The target was cobyrinic acid ac-diamide synthase from Desulfovibrionaceae.

Target sequence: MGKIIAVVNNKGGVGKTTITVNLGHALTNRGSDVLIVDMDNQCNATSNFFQQVPDETLYELLDGDGLDPGKCIYPTPYDRLFFLPNTEDSGGLEPLFMAREDRGYSLLQQRLRDYVNQKYDFTIIDCPPNLGLFTLQAMTAADFVICPVTGGSKYAAVGLDRTINTIKYVQESLNPSLRFLRLVLNQIDRREGVDRAFITSAMINYPGLVFDTMIPRCTAVKQAEALGQTVIRAAPKATATIKFRKLALELLDMFQE

Starting minibinder: MSPREVLDRALRVVGRIIQAIIQNPNLRSFVISMLIQVAADKEDDEETRRRFEEEAERDTAGYSPEERQQVLDVLRRALDEIREARR

Co-folded model of the target and the binder:
């Protein structure tokens, strides 16, 4: 039975999309069948896989009575990696959710969860860079949350308390099975004192809740994004690629038993 | 009143105001996100309110002064509604 992982933070620029697509690809190289779901109407994850957005997307899954999920899931150029695209128009669904008595919190869970858990080992959801209704939908459908956080100062984790409180809200009100899995420290440069202080602070404040594997600041990642590729494909020997493979192994080891 | 019921009541009162006053869809989404975070936060004191207002000011810095003031006014109204719902 598959597992659904929501990749969540309330800030843009922390590398949620980078983590989502490269962790997903790395898991397939370990033999997993993986679905990536783009729930961000900026469509950054979708642009990694499509020059033109397909006709059937997350919009059709969540609009009205909902499209059969099999009709909005597509293969990618990477074996075992599948994708559910988004469109910029999905932001227009939010007023419609607001008008519902249930606010649409459970729509993704109701329409997608059972289907993907029967078909994929992992479904990884790229959430918008906010803690809004789409992020609540993702966390209501998910088993686990991973929170990317970026170095650069010891204050880089300022928004994390908001994310943790929102996770607790979802656990209490919408999805009691949801578990906060780990922080993943992203864009780390250990040569920088501020990043070393950030790492120390994260380990002290979140004991046992930080992935051992950290993702480095790496120009190959941005170069791969410019090519519309994962860094695993574009730069197989890059430091970031090695770390994404190690992150995938660390994740898989957590689910051994 | 559960945090979900608090949010639902606040959205019922303030949701029309968000739609009527804030024309930019991204700012509408931002305000809704702030309401969810406020509803999720169990603290209801003036320091917590100040922190939410400071966050809103920081996170809308790229918008016009008029748009930023509209967001802040709606957020303050929403904070009042959530406080009332919790009493």
């Amino acid at each position: 039975m598959g597992k659904i992982i929501a990749v969540v933070n309330n800030k843009g620029g922390v590398g949620k999309t980078t983590i989502t697509v490269n962790l997903g690809h790395a898991l397939t190289n370990r033999g997993s069948d993986v679905l990536i779901v783009d729930m961000d109407n900026q469509c950054n994850a979708t642009s990694n896989f499509f020059q033109q957005v397909p006709d059937e997307t997350l919009y059709e899954l969540l609009d009205g009575d909902g499209l059969d999920p099999g009709k909005c899931i597509y293969p990618t150029p990477y074996d075992r990696l599948f994708f559910l695209p988004n469109t910029e128009d999905s932001g227009g669904l939010e007023p419609l959710f607001m008008a519902r008595e249930d606010r649409g919190y459970s729509l993704l869970q109701q329409r997608l969860r059972d289907y993907v858990n029967q078909k994929y080992d992992f479904t990884i959801i790229d959430c918008p860079p906010n803690l809004g209704l789409f992020t609540l939908q993702a966390m209501t459908a998910a088993d686990f949350v991973i929170c990317p956080v970026t170095g650069g100062s010891k204050y880089a984790a300022v928004g994390l308390d908001r994310t943790i409180n929102t996770i607790k809200y979802v656990q209490e009100s919408l999805n009691p099975s949801l578990r906060f899995l780990r922080l993943v420290l992203n864009q780390i440069d250990r040569r920088e004192g501020v990043d070393r202080a950030f790492i120390t602070s994260a380990m002290i404040n979140y004991p046992g809740l930080v992935f051992d594997t950290m993702i480095p600041r790496c120009t190959a990642v941005k170069q791969a994004e410019a090519l519309g590729q994962t860094v695993i494909r574009a730069a197989p020997k890059a430091t970031a690629t090695i770390k994404f493979r190690k992150l995938a192994l660390e994740l898989l080891d957590m689910f051994q038993e | 009143m559960s945090p979900r019921e608090v949010l639902d009541r606040a959205l019922r009162v303030v949701g029309r105001i968000i739609q009527a006053i804030i024309q930019n869809p991204n700012l509408r989404s931002f305000v809704i996100s702030m309401l969810i975070q406020v509803a999720a936060d169990k603290e209801d004191d003036e320091e917590t309110r100040r922190r939410f207002e400071e966050e809103a000011e920081r996170d809308t810095a790229g918008y016009s002064p008029e748009e930023r003031q509209q967001v802040l006014d709606v957020l303050r109204r929403a904070l009042d509604e959530i406080r009332e719902a919790r009493r």

All structures, and every verdict on whether binding rose, fell or held steady, were computed rather than measured.

## Variant 1: Positions 11 and 52

Leu11→Asp/Phe52→Gly in the binder brought a large predicted loss, and the variant could not be placed reliably on the target. Leu11 had rested against target Met98, and Phe52 against target Arg162. Either a charge in a greasy contact or the removal of an aromatic ring could have been responsible.

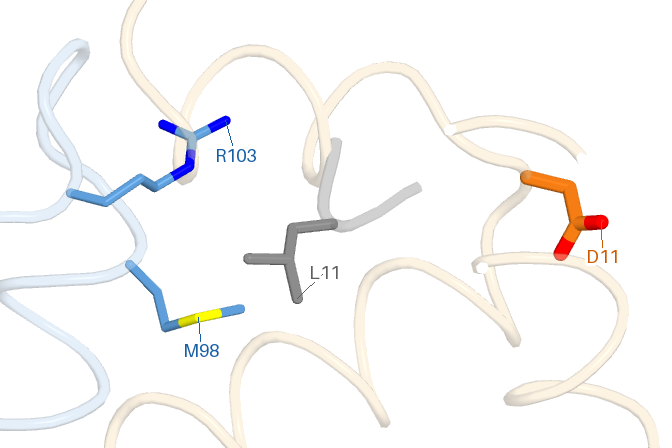
Leu11→Asp overlaid on the parent's pose near target Met98 and Arg103, with the old side chain gray, the new one orange and target residues blue. Here and below, any dashes link polar atoms that lie close in one sampled model; only those that persist from model to model count as bonds in the text.

## Variant 2: Arginine at 29

With Ser29→Arg, predicted binding was far weaker. The serine, on the binder's second helix, had hydrogen-bonded to target Glu94. Arginine could in principle pair with that glutamate, yet no dependable complex emerged, perhaps because it was too long to fit.

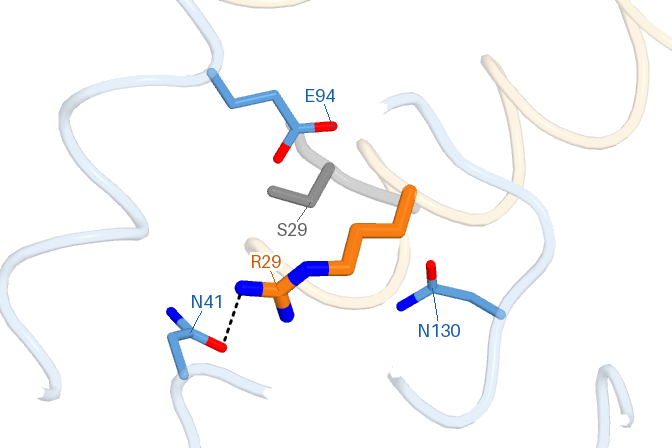
Ser29→Arg beside target Asn41, Glu94 and Asn130.

## Variant 3: Tryptophan at 29

Ser29→Trp also underperformed badly in silico, leaving the binding mode uncertain. Two chemically different but bulky residues had now fared alike, suggesting that the space beside target Glu94 suited a small hydrogen-bonding side chain.

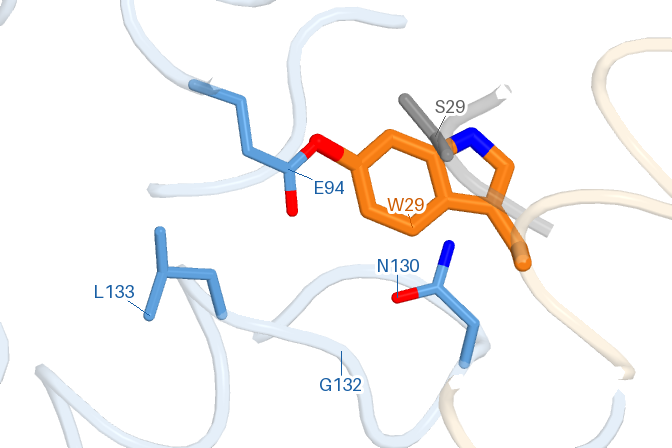
Ser29→Trp with target Glu94, Asn130, Gly132 and Leu133.

## Variant 4: Position 25

Pro25→Arg improved the modelled interface, and this variant became the parent sequence. Proline had made no lasting contact, whereas arginine lay against target Gly91. Its longer reach plausibly added useful surface, although binder Arg4 lost its contact with target Tyr105.

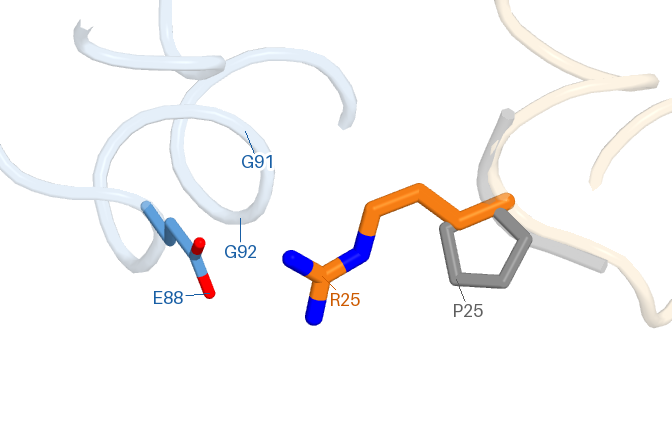
Pro25→Arg near target Glu88, Gly91 and Gly92.

## Variant 5: Positions 12 and 39

Arg12→Glu/Ala39→Val sent computed binding up, and both replacements were kept. Binder Arg12 had held a positive charge close to target Arg103; glutamate removed that mismatch while only grazing the arginine. Valine settled against target Tyr169, which alanine had hardly reached. Less repulsion, fuller packing or both could explain the result.

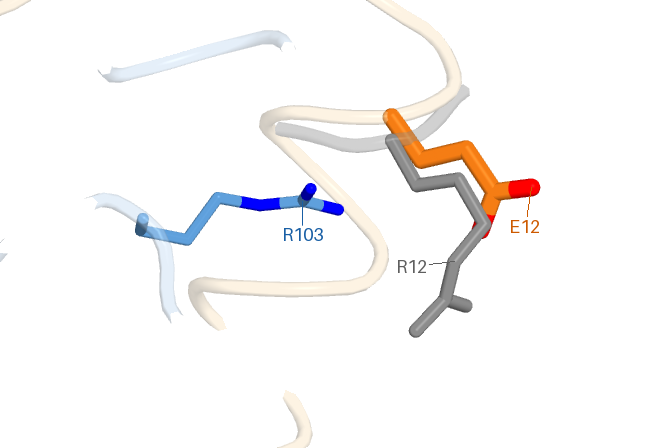
Arg12→Glu next to target Arg103.

## Variant 6: Positions 7 and 26

After Leu7→Ile/Asn26→Leu, the modelled interface deteriorated sharply. Leu7 had nestled against target Tyr105 and Tyr169, but isoleucine held neither, and binder Asp8 lost its hydrogen bond to Tyr105. Position 26 only brushed target Gln42 before and after. The contacts suggested that isoleucine's branching fitted poorly, though neither replacement was tested alone.

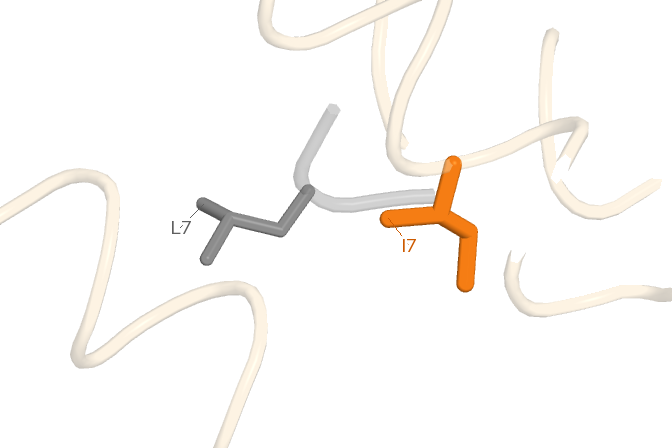
Leu7→Ile, with the old binder superimposed on the new pose and no target residue near enough to draw.

## Variant 7: Position 32

Ile32→Val left predicted binding essentially unchanged and was not adopted. Valine touched the same target residues, Glu94, Met98 and Leu133, so isoleucine's extra carbon appeared dispensable.

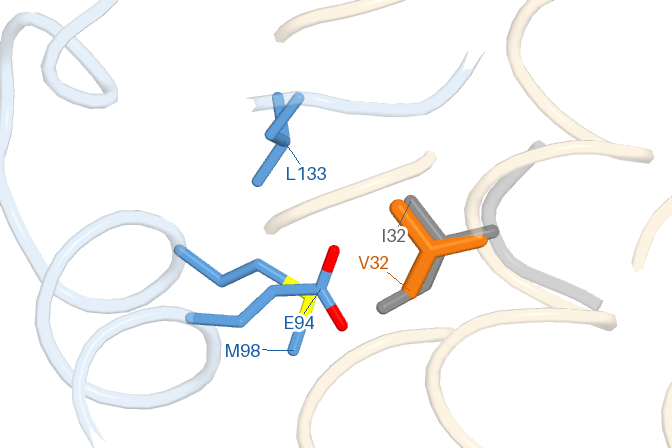
Ile32→Val among target Glu94, Met98 and Leu133.

## Variant 8: Arginine at 55

Glu55→Arg produced a large predicted loss. The glutamate, on the third helix, had formed a salt bridge with target Arg162. Arginine still touched that residue, but now set positive against positive. Binder Asp41 also lost its bridge to Arg162, and binder Gln37 its hydrogen bond to target Asn10.

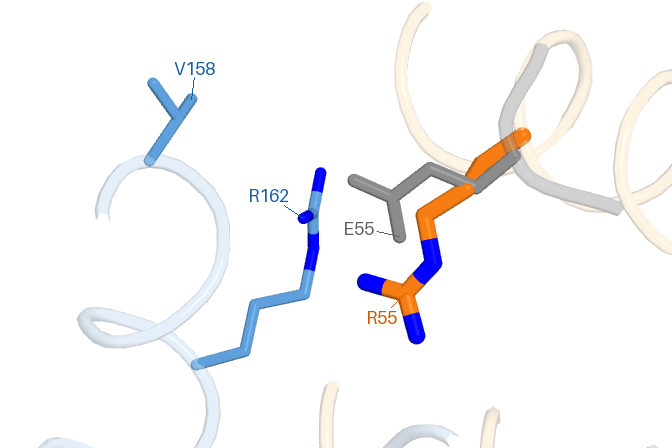
Glu55→Arg beside target Val158 and Arg162.

## Variant 9: Glycine at 55

With Glu55→Gly, computed binding again went down steeply. Glycine made no persistent contact, and the same Asp41 and Gln37 interactions disappeared, although binder Gln37 found a hydrogen bond to target Arg162. Since glycine added no charge, repulsion alone could not explain both results; the glutamate seemed to support a wider polar network.

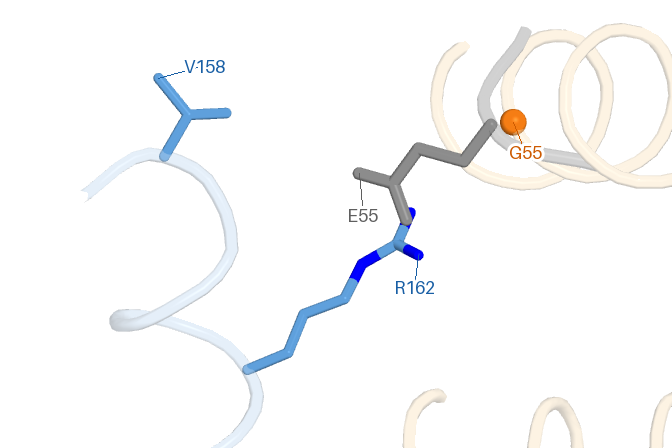
Glu55→Gly near target Val158 and Arg162.

## Variant 10: Positions 7 and 40

Leu7→Lys/Ala40→Glu greatly underperformed the parent sequence in silico, yielding no trustworthy arrangement of the complex. Leu7 had leaned on target Tyr105 and Tyr169, while Ala40 had tucked against target Asn165, Thr166 and Tyr169. Both replacements put long, charged side chains where nonpolar ones had fitted, and either might have been costly.

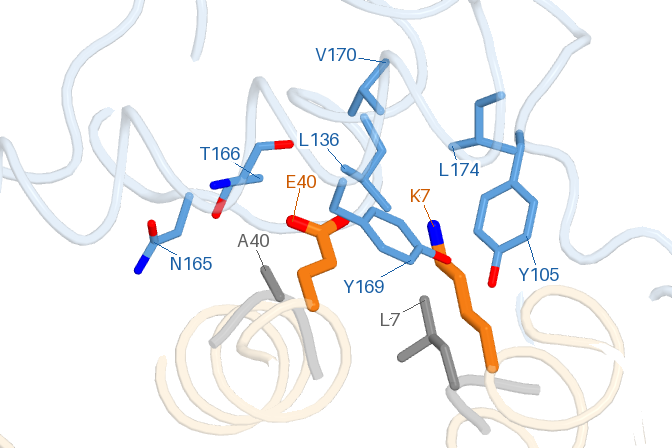
Leu7→Lys/Ala40→Glu overlaid on the parent's pose, with target residues including Tyr105, Asn165, Thr166 and Tyr169.

## Variant 11: Positions 3 and 55

Predicted binding for Pro3→Tyr/Glu55→Ile was much weaker, and the binder's placement became uncertain. Pro3 had contacted target Tyr169, and Glu55 had paired with target Arg162. Isoleucine could not supply that salt bridge, consistent with the earlier losses at 55, so the tyrosine's own effect remained unknown.

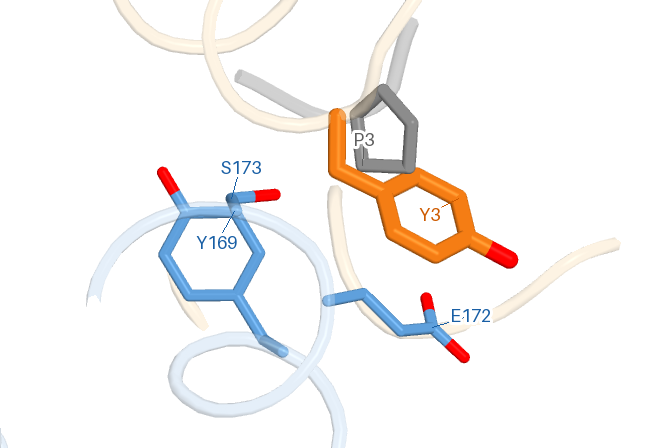
Pro3→Tyr with target Tyr169, Glu172 and Ser173.

## Variant 12: Position 36

Ile36→Val gave a predicted gain and entered the parent sequence. Isoleucine had touched target Gly132, Leu133 and Leu136; valine kept only Leu136. The contacts did not explain the gain, though a smaller side chain may have let the helix sit more comfortably.

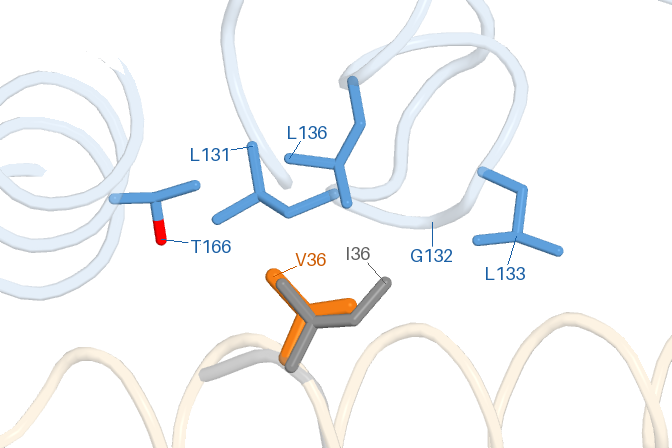
Ile36→Val among target Leu131, Gly132, Leu133, Leu136 and Thr166.

## Variant 13: Position 4

Arg4→Lys made no appreciable difference to computed binding, so the parent sequence stayed. Lysine preserved both the positive charge and the packing against target Tyr105 and Leu174. Elsewhere, binder Arg58 came near the similarly charged target Lys11.

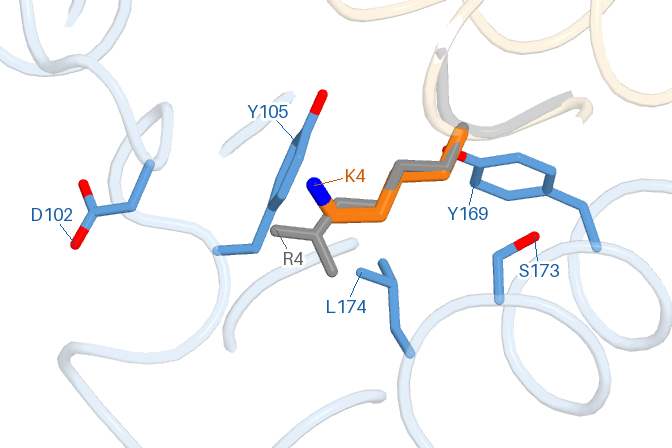
Arg4→Lys near target Asp102, Tyr105, Tyr169, Ser173 and Leu174.

## Variant 14: Position 51

With Arg51→Glu, the modelled interface deteriorated. Arg51 had sat near target Arg162, so reversing its charge might have helped, but glutamate scarcely reached that residue. Binder Arg58 also gained a contact with target Tyr155. Neither change accounted for the loss; Arg51 may have mattered within the binder itself.

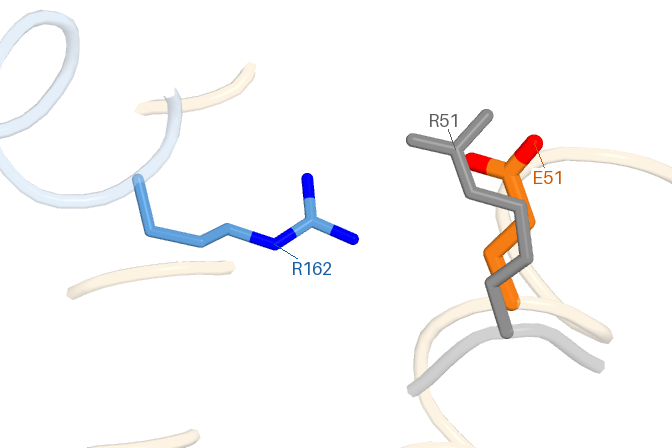
Arg51→Glu beside target Arg162.

## Variant 15: Position 19

Gln19→Val caused a large predicted loss, with no convincing bound structure. Glutamine had lain against target Pro95 and Met98. Valine, shorter and less suited to helices, may have fallen short of that patch or unsettled the first helix.

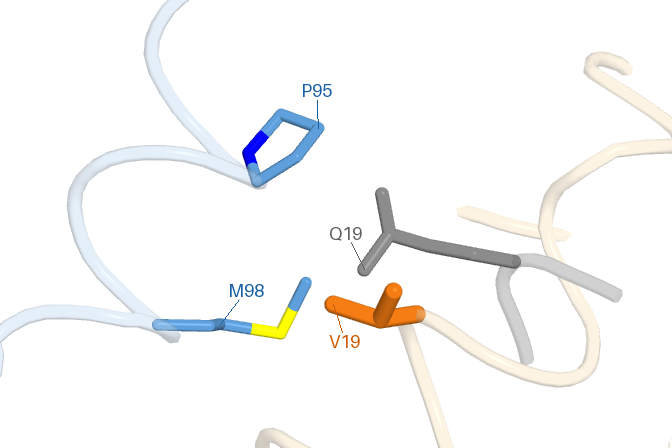
Gln19→Val superimposed on the parent's pose, with target Pro95 and Met98.

## Variant 16: Positions 4 and 37

Arg4→Lys/Gln37→Glu drove computed binding far down. Lys4 kept its neighbors and added target Tyr169 and Ser173. Glu37 retained the hydrogen bond to target Asn10 and gained a salt bridge with target Arg162. Despite further new contacts, binder Asp41 lost its own bridge to Arg162, while binder Ser33 and Ala40 lost packing against target Leu131 and Tyr169, respectively.

Lys4 alone had been neutral, which implicated Glu37, possibly through competition with Asp41 for the same arginine.

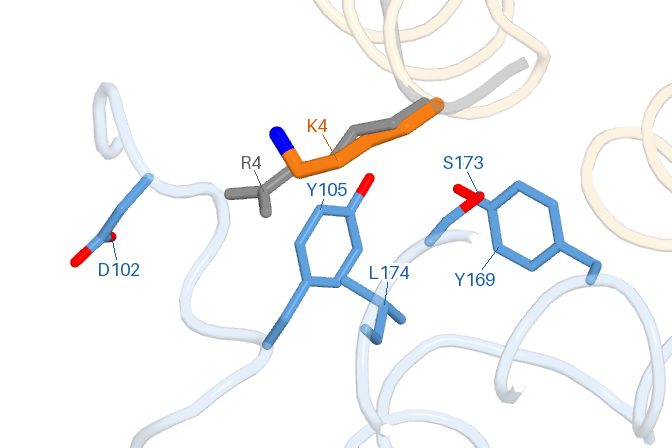
Arg4→Lys in this pairing, with target residues including Tyr105, Tyr169, Ser173 and Leu174.

## Variant 17: Positions 4 and 21

Arg4→Lys/Ile21→Thr outperformed the parent sequence in silico, and both replacements were retained. Position 4 still rested on target Tyr105 and Leu174, and neither residue at 21 engaged the target consistently. Elsewhere, binder Asn26 gained a hydrogen bond to target Gln42, and binder Arg58 met target Tyr155. Given the neutral result for Lys4 alone, Thr21 probably helped indirectly, by itself or together with the lysine.

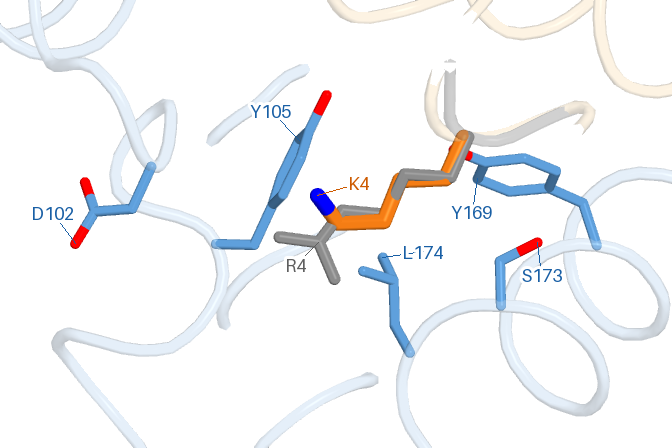
Arg4→Lys alongside target Asp102, Tyr105, Tyr169, Ser173 and Leu174.

## What the predictions favored

Variant 17 was the best design overall, with far stronger predicted binding than the start and a confidently modelled interface. It carried Arg4→Lys/Arg12→Glu/Ile21→Thr/Pro25→Arg/Ile36→Val/Ala39→Val.

Final sequence: MSPKEVLDRALEVVGRIIQATIQNRNLRSFVISMLVQVVADKEDDEETRRRFEEEAERDTAGYSPEERQQVLDVLRRALDEIREARR

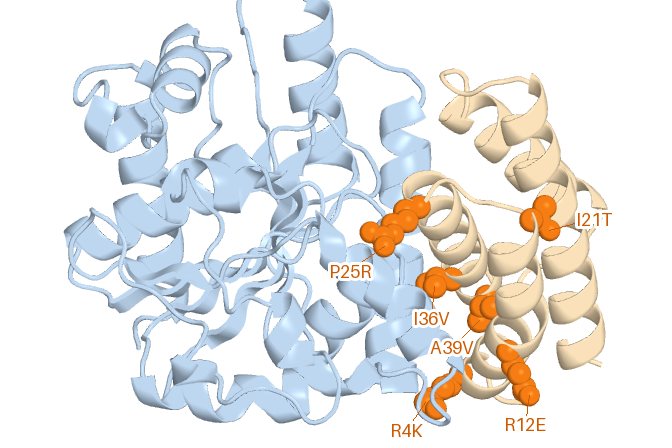
The whole final complex, with the target pale blue, the binder pale orange and side chains that differ from the start as orange spheres.

Along the first helix, the predictions favored keeping leucines at 7 and 11, against target Tyr105, Tyr169 and Met98, and glutamine at 19, against target Pro95. Position 4 accepted lysine or arginine. On the second helix, they favored a long arginine at 25, a small polar serine at 29 and compact nonpolar residues beyond: isoleucine or valine at 32, valine at 36 and 39, and alanine at 40.

In the best model, acids met the target's arginines. Binder Glu12 ended up bridging to Arg103, and binder Asp41 and Glu55 to Arg162, while neutral Gln37 bonded to target Asn10.

The computed results argued against bulk at 29, valine at 19, glutamate at 51 and the removal of Glu55. Paired replacements also cast doubt on charges at 7, 11 and 40, and on another acid at 37, where a new salt bridge came with the loss of an existing one.